# Nanobody substitutions against an Actinomycetes response regulator

The target is a response regulator transcription factor from an Actinomycetes bacterium, possibly a single domain of it.

Target sequence: MADLTPVNVLIAEDHPLFAESVEALLSSEKKIRVIGRAENGEEAARLASDLRPDVVLMDISMPVLDGFEAARQIREALPDTCILFLTGSNSPADLEQADAAGASGYVTKDRIATELVDAIFDAASC

Starting nanobody, numbered sequentially: DVQLVESGGGLVQPGGSLRLSCAASESAFKGYSMAWYRQGPGEQRELVAVILDIGIANYADSVKGRFTISRDNAKNMVYLLMSNLRPEDTAVYYCNRLEREPWGQGTQVTVSS

Predicted complex (target, then binder):
């Protein structure tokens, strides 16, 4: 069984209350390990290089460096690291930018309790 | 389309209480996590409380112990019970599905000395 190798997740989210809610949700999942949290896009790229997560949960709307650009930088530097965007919007423009940034998918923030765990496992197969 | 309507704001003295309500259609509510935000004069909108659709609730440090977020799935309602209100709680309060456009008009809470 593959449950001896959890998916290592970096959370990139500038709202600490939401980031804590995501961590609380994921803490009950044995096959997922949250290995770090970043509060902006520059920190996300830096921590991804240091920690080499399997999946980065990337908020699109972060200060300093937006999530699309952070994802591009991570994908260029770490081709084995998969990107899963967190968004408040499901607009076609955001979807196109997510694809252009090399994302493995996205989840709207209001659906995390229902969709996030499965989306992480799907993204980890990138 | 998503339609969330905030109500229950008002003028209250320090130490007082208010209960805010957020009314949603079933399609805007069922299966979704919900949050309350607030925006004070000249300030950016800030996240105050989150309730996931599975019932996990979290609060900003500034309101922890004083505010309680809850949901009534039968009525498609989210509530924010605010106790021991302080002048710094004065703001327009918004109910939202975690930064999903569009935002409602909000409900004004004023805590006057």
């Amino acid at each position: 069984m593959a449950d001896l190798t959890p998916v290592n997740v970096l959370i990139a989210e500038d709202h600490p209350l939401f980031a804590e809610s995501v961590e609380a949700l994921l803490s009950s999942e044995k096959k997922i390990r949250v290995i770090g949290r970043a509060e902006n896009g520059e920190e996300a790229a830096r921590l991804a290089s240091d920690l080499r997560p399997d999946v980065v949960l990337m908020d699109i709307s972060m200060p300093v460096l937006d999530g699309f650009e952070a994802a591009r930088q991570i994908r260029e530097a770490l081709p084995d690291t998969c990107i899963l965007f967190l968004t408040g919007s499901n607009s076609p423009a955001d979807l196109e930018q997510a694809d252009a940034a090399g994302a493995s998918g996205y989840v709207t923030k209001d659906r995390i309790a229902t969709e996030l765990v499965d989306a992480i496992f799907d993204a980890a197969s990138c | 389309d998503v339609q969330l309507v905030e109500s229950g704001g008002g003028l209250v003295q320090p130490g007082g209480s208010l209960r805010l309500s957020c009314a949603a259609s079933e399609s805007a509510f069922k299966g979704y996590s919900m949050a309350w935000y607030r925006q004070g004069p000249g300030e950016q909108r800030e996240l105050v409380a989150v309730i996931l659709d599975i019932g996990i609730a979290n609060y900003a440090d500034s309101v922890k112990g004083r505010f309680t977020i809850s949901r009534d799935n039968a009525k498609n309602m989210v509530y924010l019970l605010m106790s021991n209100l302080r002048p710094e709680d004065t703001a327009v309060y918004y109910c939202n599905r975690l930064e999903r456009e569009p935002w409602g008009q909000g409900t004004q809470v004023t805590v006057s000395s």

All structures and effects described here are computed predictions, plausible but untested by experiment.

## Design 1: V50L and E99Y

In the nanobody, Val50 of CDR2 rests against the target's Leu17, and Glu99 of CDR3 forms a salt bridge with the target's Lys109. Predicted affinity increases with the pair, and this design becomes the parent.

Leu50 reaches both Leu17 and Phe18 on a target helix, while Tyr99 lies against Gly88 and Lys109. The added nonpolar contact probably outweighs the loss of two ionic pairings, that of Glu99 and that of the binder's Arg97 with the target's Asp110.

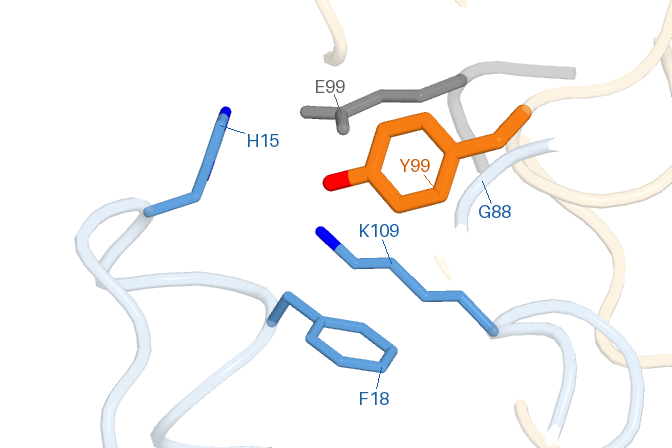
E99Y near the target's His15, Phe18, Gly88 and Lys109, with the old side chain in gray, the new one in orange and target residues in blue. Dashes in these pictures mark polar contacts in a single prediction; some don't hold up in repeat predictions, and the text doesn't count them.

## Design 2: S33T and Y99E

Ser33 of CDR1 contacts the target's Asp110 and shares a backbone hydrogen bond with it. Tyr99 touches the target's Gly88 and Lys109. Predicted affinity decreases sharply, and the parent is kept.

The model cannot place this variant reliably. An extra methyl group may crowd the backbone pairing, and the return to glutamate gives up the aromatic ring.

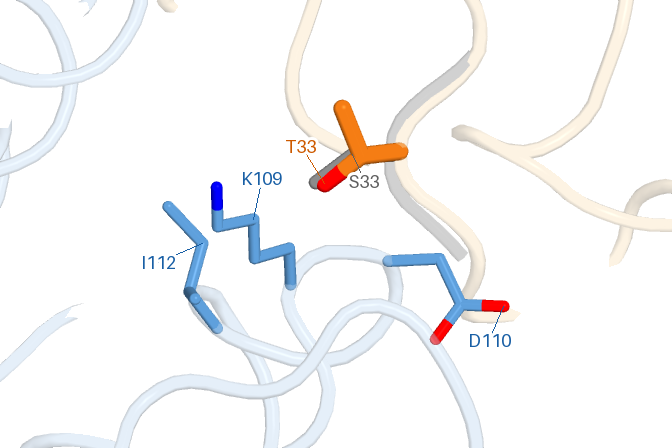
S33T beside the target's Lys109, Asp110 and Ile112.

## Design 3: N58Y and R100H

Asn58 of CDR2 touches the target's Leu17 and hydrogen-bonds to its Ser21, while Arg100 of CDR3 forms a salt bridge with its Asp110. The result is a large decrease in predicted affinity, so neither substitution is retained.

No dependable binding geometry emerges. Tyrosine may be too bulky for the asparagine site, and histidine, short and mostly neutral, is a poor ionic partner for aspartate.

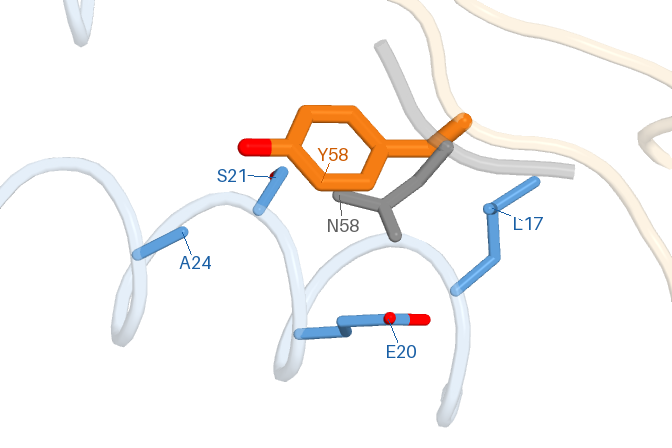
N58Y with the target's Leu17, Glu20, Ser21 and Ala24.

## Design 4: L52I

Leu52 of CDR2 sits among the target's Leu25, Ile112 and Ala113. This substitution alone decreases predicted affinity greatly, and the parent stands.

The variant's position on the target is uncertain, leaving no contacts to explain the loss. Because the residues are isomers, side-chain shape is a likelier cause than hydrophobicity.

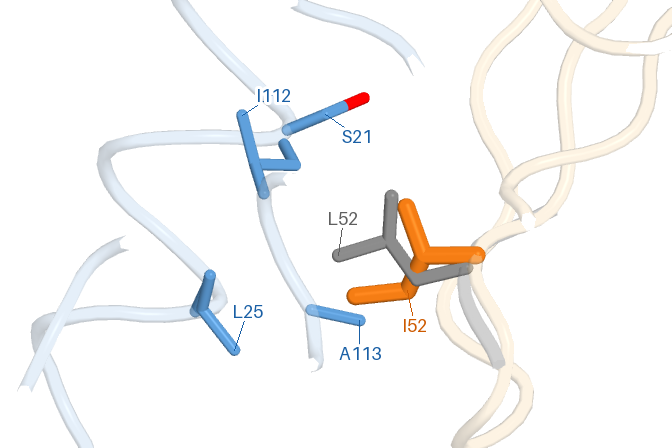
L52I among the target's Ser21, Leu25, Ile112 and Ala113.

## Design 5: I54P and L98V

Ile54 of CDR2 only grazes the target's Leu25 and Ala113. Leu98 of CDR3 contacts the target's Phe18, Lys109 and Asp110. Predicted affinity increases substantially, and both substitutions pass into the new parent.

Pro54 makes no persistent contact, and Val98 touches only Asp110, so the contacts do not account for the gain. Proline might stiffen CDR2, or valine might let CDR3 settle more comfortably.

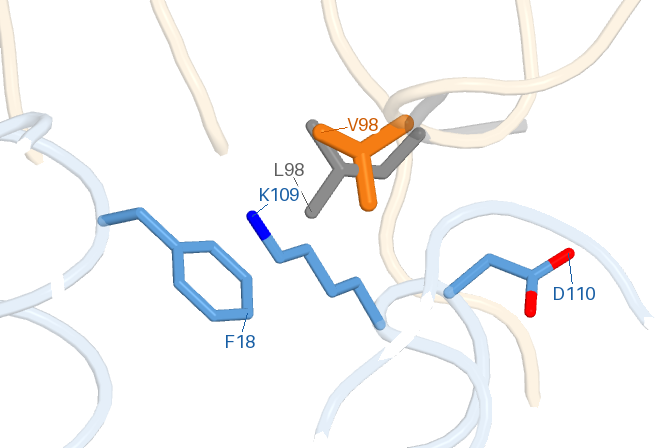
L98V next to the target's Phe18, Lys109 and Asp110.

## Design 6: L52I and I56V

Leu52 contacts the target's Leu25, Ile112 and Ala113, and Ile56, also in CDR2, lies against the target's Ala24 and Leu25. A steep decrease in predicted affinity follows, leaving the parent in place.

Ile52 keeps the leucine's partners and adds Ser21, which the binder's Asn58 now also packs against. Val56 merely brushes Ser21 and Ala24. Reduced coverage of the helix may contribute, although L52I was already unfavorable alone.

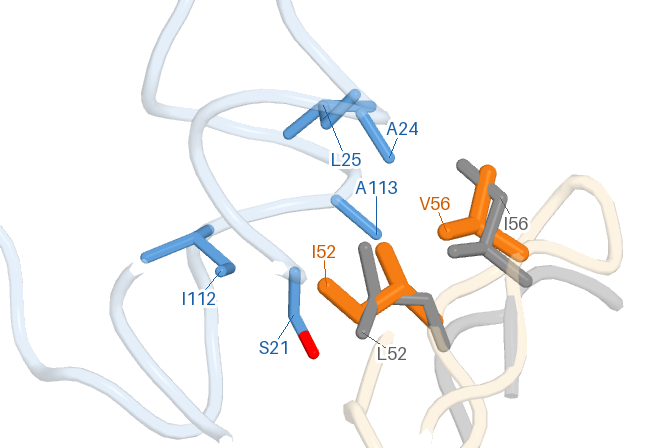
L52I and I56V facing the target's Ser21, Ala24, Leu25, Ile112 and Ala113.

## Design 7: I56L and N58D

Ile56 covers the target's Ala24 and Leu25. Asn58 touches the target's Leu17 and Glu20 and hydrogen-bonds to its Ser21. Predicted affinity decreases markedly, and the pair is discarded.

Leu56 preserves the isoleucine's contacts, and the binder's Leu50 gains one with Ser21. Asp58 still touches Leu17 but loses the hydrogen bond and brings a negative charge close to Glu20, making repulsion a likely cause.

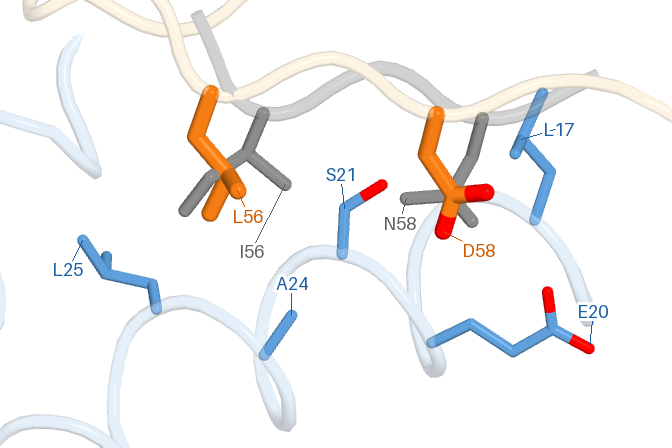
N58D and I56L along the target's Leu17, Glu20, Ser21, Ala24 and Leu25.

## Design 8: N58Y and Y99T

Asn58 engages the target's Leu17, Glu20 and Ser21, while Tyr99 in the current parent rests on the target's Phe18 and Lys109. The variant shows a large decrease in predicted affinity and is not carried forward.

As in Design 3, which also contains Tyr58, the modelled complex is unreliable. Crowding at position 58 and loss of the ring at position 99 could each be responsible.

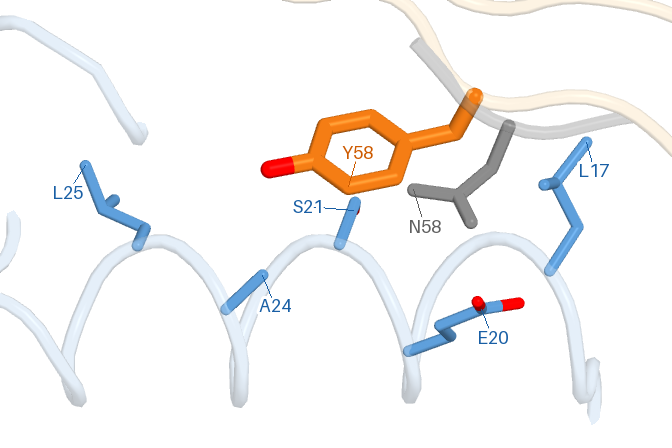
N58Y near the target's Leu17, Glu20, Ser21, Ala24 and Leu25.

## Design 9: V98A and Y99N

Of these CDR3 neighbors, Val98 touches the target's Asp110, and Tyr99 its Phe18 and Lys109. Predicted affinity decreases strongly, so the parent is unchanged.

Ala98 contacts Phe18 and Asp110, but Asn99 only skims Gly88. Elsewhere, the binder's Leu47 gains Phe18, its Leu52 trades Ala113 for Ser21, and its Asn58 leaves Leu17. The smaller side chains may shift the nanobody without replacing the tyrosine's packing.

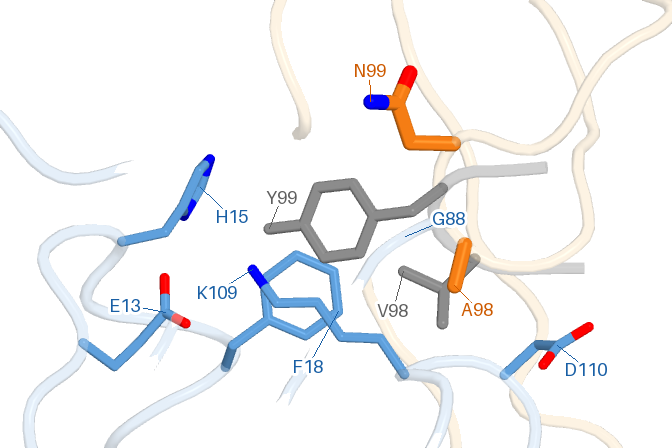
V98A and Y99N with the target's Glu13, His15, Phe18, Gly88, Lys109 and Asp110.

## Design 10: L50I and R100G

Leu50 lies against the target's Leu17 and Phe18, and Arg100 is salt-bridged to the target's Asp110. Predicted affinity decreases, and the parent is retained.

Ile50 keeps the same partners, whereas Gly100 has no lasting contact. The binder's Arg97 takes up a salt bridge with Asp110, its Val98 gains Phe18, and its Leu52 loses Ala113. Arg97 may compensate only partly for the missing arginine.

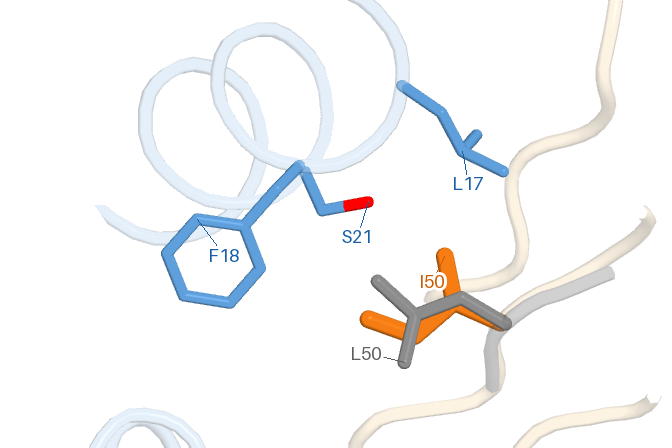
L50I beside the target's Leu17, Phe18 and Ser21.

## Design 11: S33A

Ser33 sits against the target's Asp110, joined to it by a hydrogen bond between their backbones. Removing the hydroxyl increases predicted affinity, and the variant becomes the parent.

Ala33 keeps both interactions, since a backbone bond needs no polar side chain. The binder's Val98 gains the target's Lys109, while Leu52 loses Ala113. Alanine plausibly fits this close approach better and avoids the cost of stripping water from a hydroxyl.

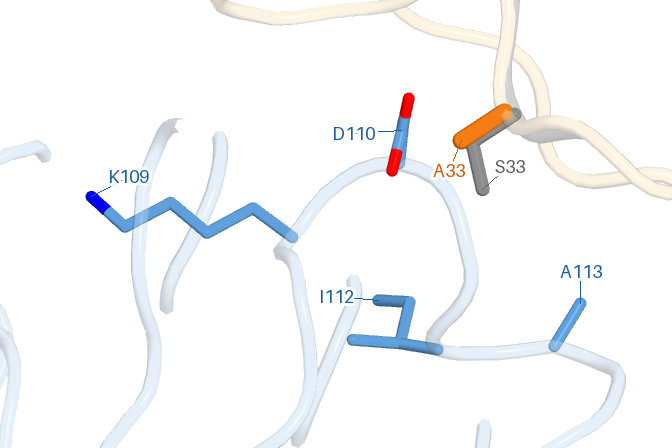
S33A near the target's Lys109, Asp110, Ile112 and Ala113.

## Design 12: R97D and Y99P

In CDR3, Arg97 contacts the target's Asp110, and Tyr99 the target's Phe18 and Lys109. Predicted affinity decreases severely, and both substitutions are dropped.

The model settles on no convincing complex. Asp97 could repel Asp110, while proline removes the aromatic ring and may distort the loop.

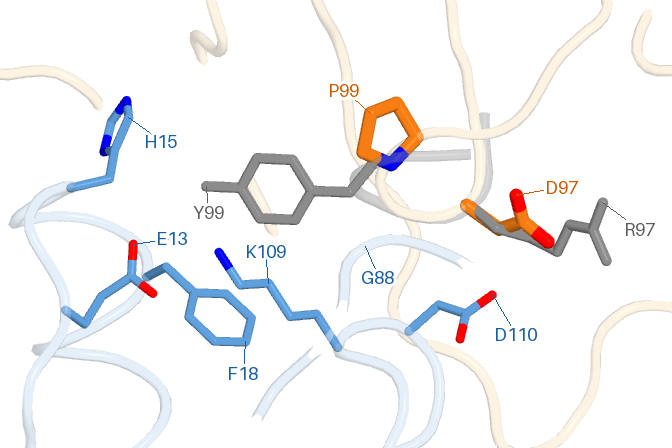
Y99P and R97D, overlaid on the parent's pose, with the target's Glu13, His15, Phe18, Gly88, Lys109 and Asp110.

## Design 13: L52V and I56L

Leu52 touches the target's Leu25 and Ile112, and Ile56 its Ala24 and Leu25. Predicted affinity is essentially unchanged, and the parent stays.

Val52 contacts Ile112 and Ala113, Leu56 spans Ser21, Ala24 and Leu25, and the binder's Asn58 no longer packs against Glu20. Leu56 may offset the smaller residue at position 52. Valine, like isoleucine, branches at the β-carbon, so branching alone seems not to explain the L52I result.

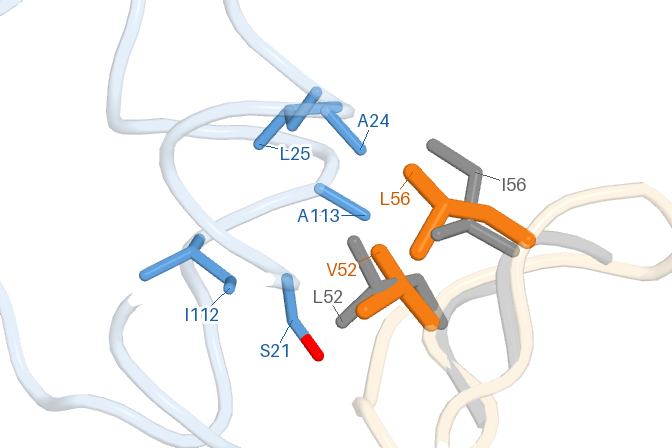
L52V and I56L against the target's Ser21, Ala24, Leu25, Ile112 and Ala113.

## Design 14: I56A and Y99W

Ile56 rests on the target's Ala24 and Leu25, and Tyr99 on its Phe18 and Lys109. Together the substitutions produce a large decrease in predicted affinity, and neither is adopted.

Ala56 has no stable contact. Trp99 keeps the tyrosine's partners and adds His15, although the binder's Val98 loses Lys109. Uncovering the helix at position 56 is a plausible cause, but a penalty from the larger ring cannot be excluded.

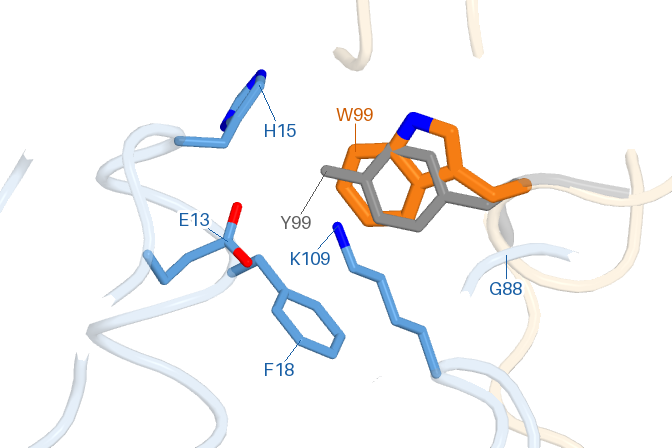
Y99W among the target's Glu13, His15, Phe18, Gly88 and Lys109.

## Design 15: A33F and Y99Q

Ala33 touches the target's Asp110 and bonds to its backbone, while Tyr99 contacts the target's Phe18 and Lys109. Predicted affinity decreases steeply, leaving the parent as it is.

No trustworthy placement is found. Phenylalanine probably cannot fit where the backbones meet, and glutamine lacks the tyrosine's broad packing surface.

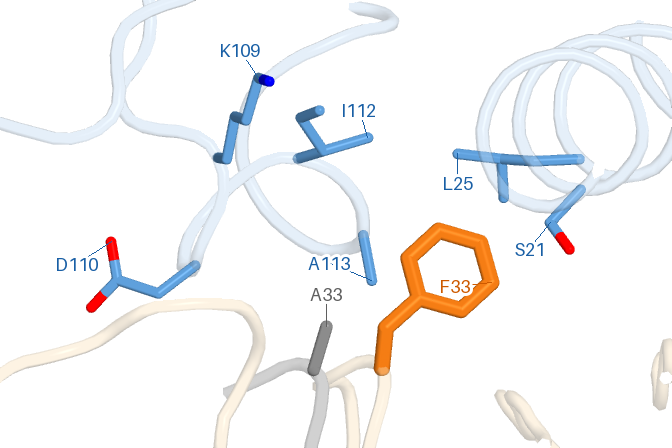
A33F with the target's Ser21, Leu25, Lys109, Asp110, Ile112 and Ala113.

## Design 16: Y32D and L50S

Tyr32 of CDR1 lies against the target's Asp110 and Arg111, and Leu50 against its Leu17 and Phe18. Here predicted affinity decreases greatly, and the parent is kept.

The binding orientation is poorly defined. Asp32 would put a negative charge near Asp110, and Ser50 would offer little to a hydrophobic patch.

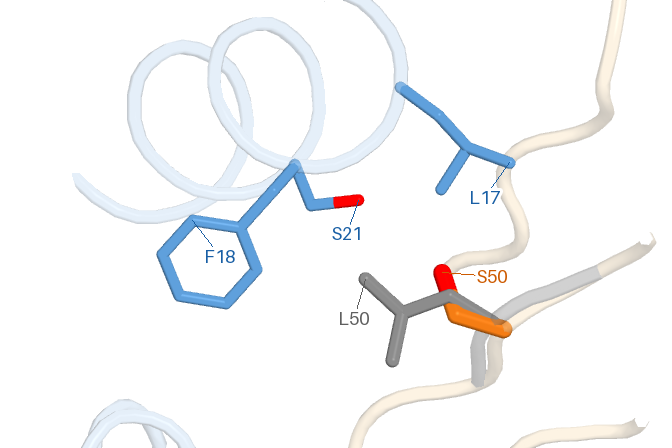
L50S, overlaid on the parent's pose, near the target's Leu17, Phe18 and Ser21.

## Final design

Design 11 is the best overall, carrying S33A, V50L, I54P, L98V and E99Y. Its modelled interface is well defined, and its predicted affinity is far above that of the starting nanobody.

Final sequence: DVQLVESGGGLVQPGGSLRLSCAASESAFKGYAMAWYRQGPGEQRELVALILDPGIANYADSVKGRFTISRDNAKNMVYLLMSNLRPEDTAVYYCNRVYREPWGQGTQVTVSS

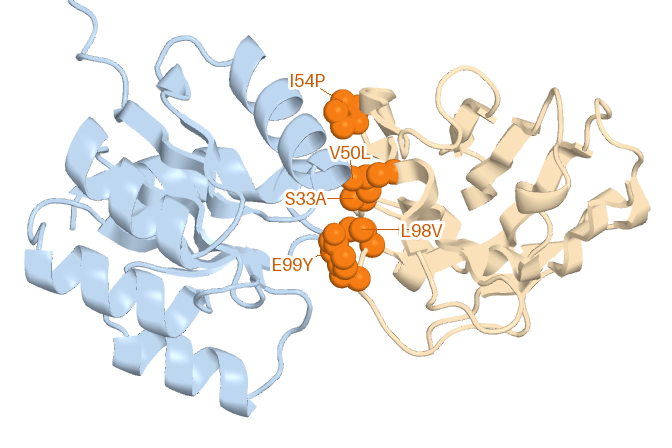
The final complex, with the target in pale blue, the nanobody in pale orange and side chains that differ from the start as orange spheres.

## What the predictions favor

At the target's Lys109–Arg111 loop, the predictions favor backbone hydrogen bonds from the binder's Gly31 to Arg111 and from position 33 to Asp110, where alanine outperforms serine. The binder's Tyr32, Arg97 and Val98 pack around Asp110, and Arg100 supplies the salt bridge. Tyrosine is preferred at position 99, against the target's Phe18 and Lys109.

On the target's helices, they favor aliphatic side chains: the binder's framework Leu47 against His15 and Leu17, Leu50 against Leu17 and Phe18, Leu52 against Leu25 and Ile112, and Ile56 against Ala24 and Leu25. Valine at 52 with leucine at 56 is comparable. Position 58 suits a neutral asparagine, which hydrogen-bonds to the target's Glu20 and Ser21. Position 54 accepts proline and needs no contact.

The predictions disfavor isoleucine at binder position 52. They also argue against acidic residues near the target's Glu20 or Asp110, larger residues at binder positions 33 and 58, smaller ones at 50 and 56, and replacement of Tyr99 or Arg100, though this evidence comes from paired substitutions and is less certain.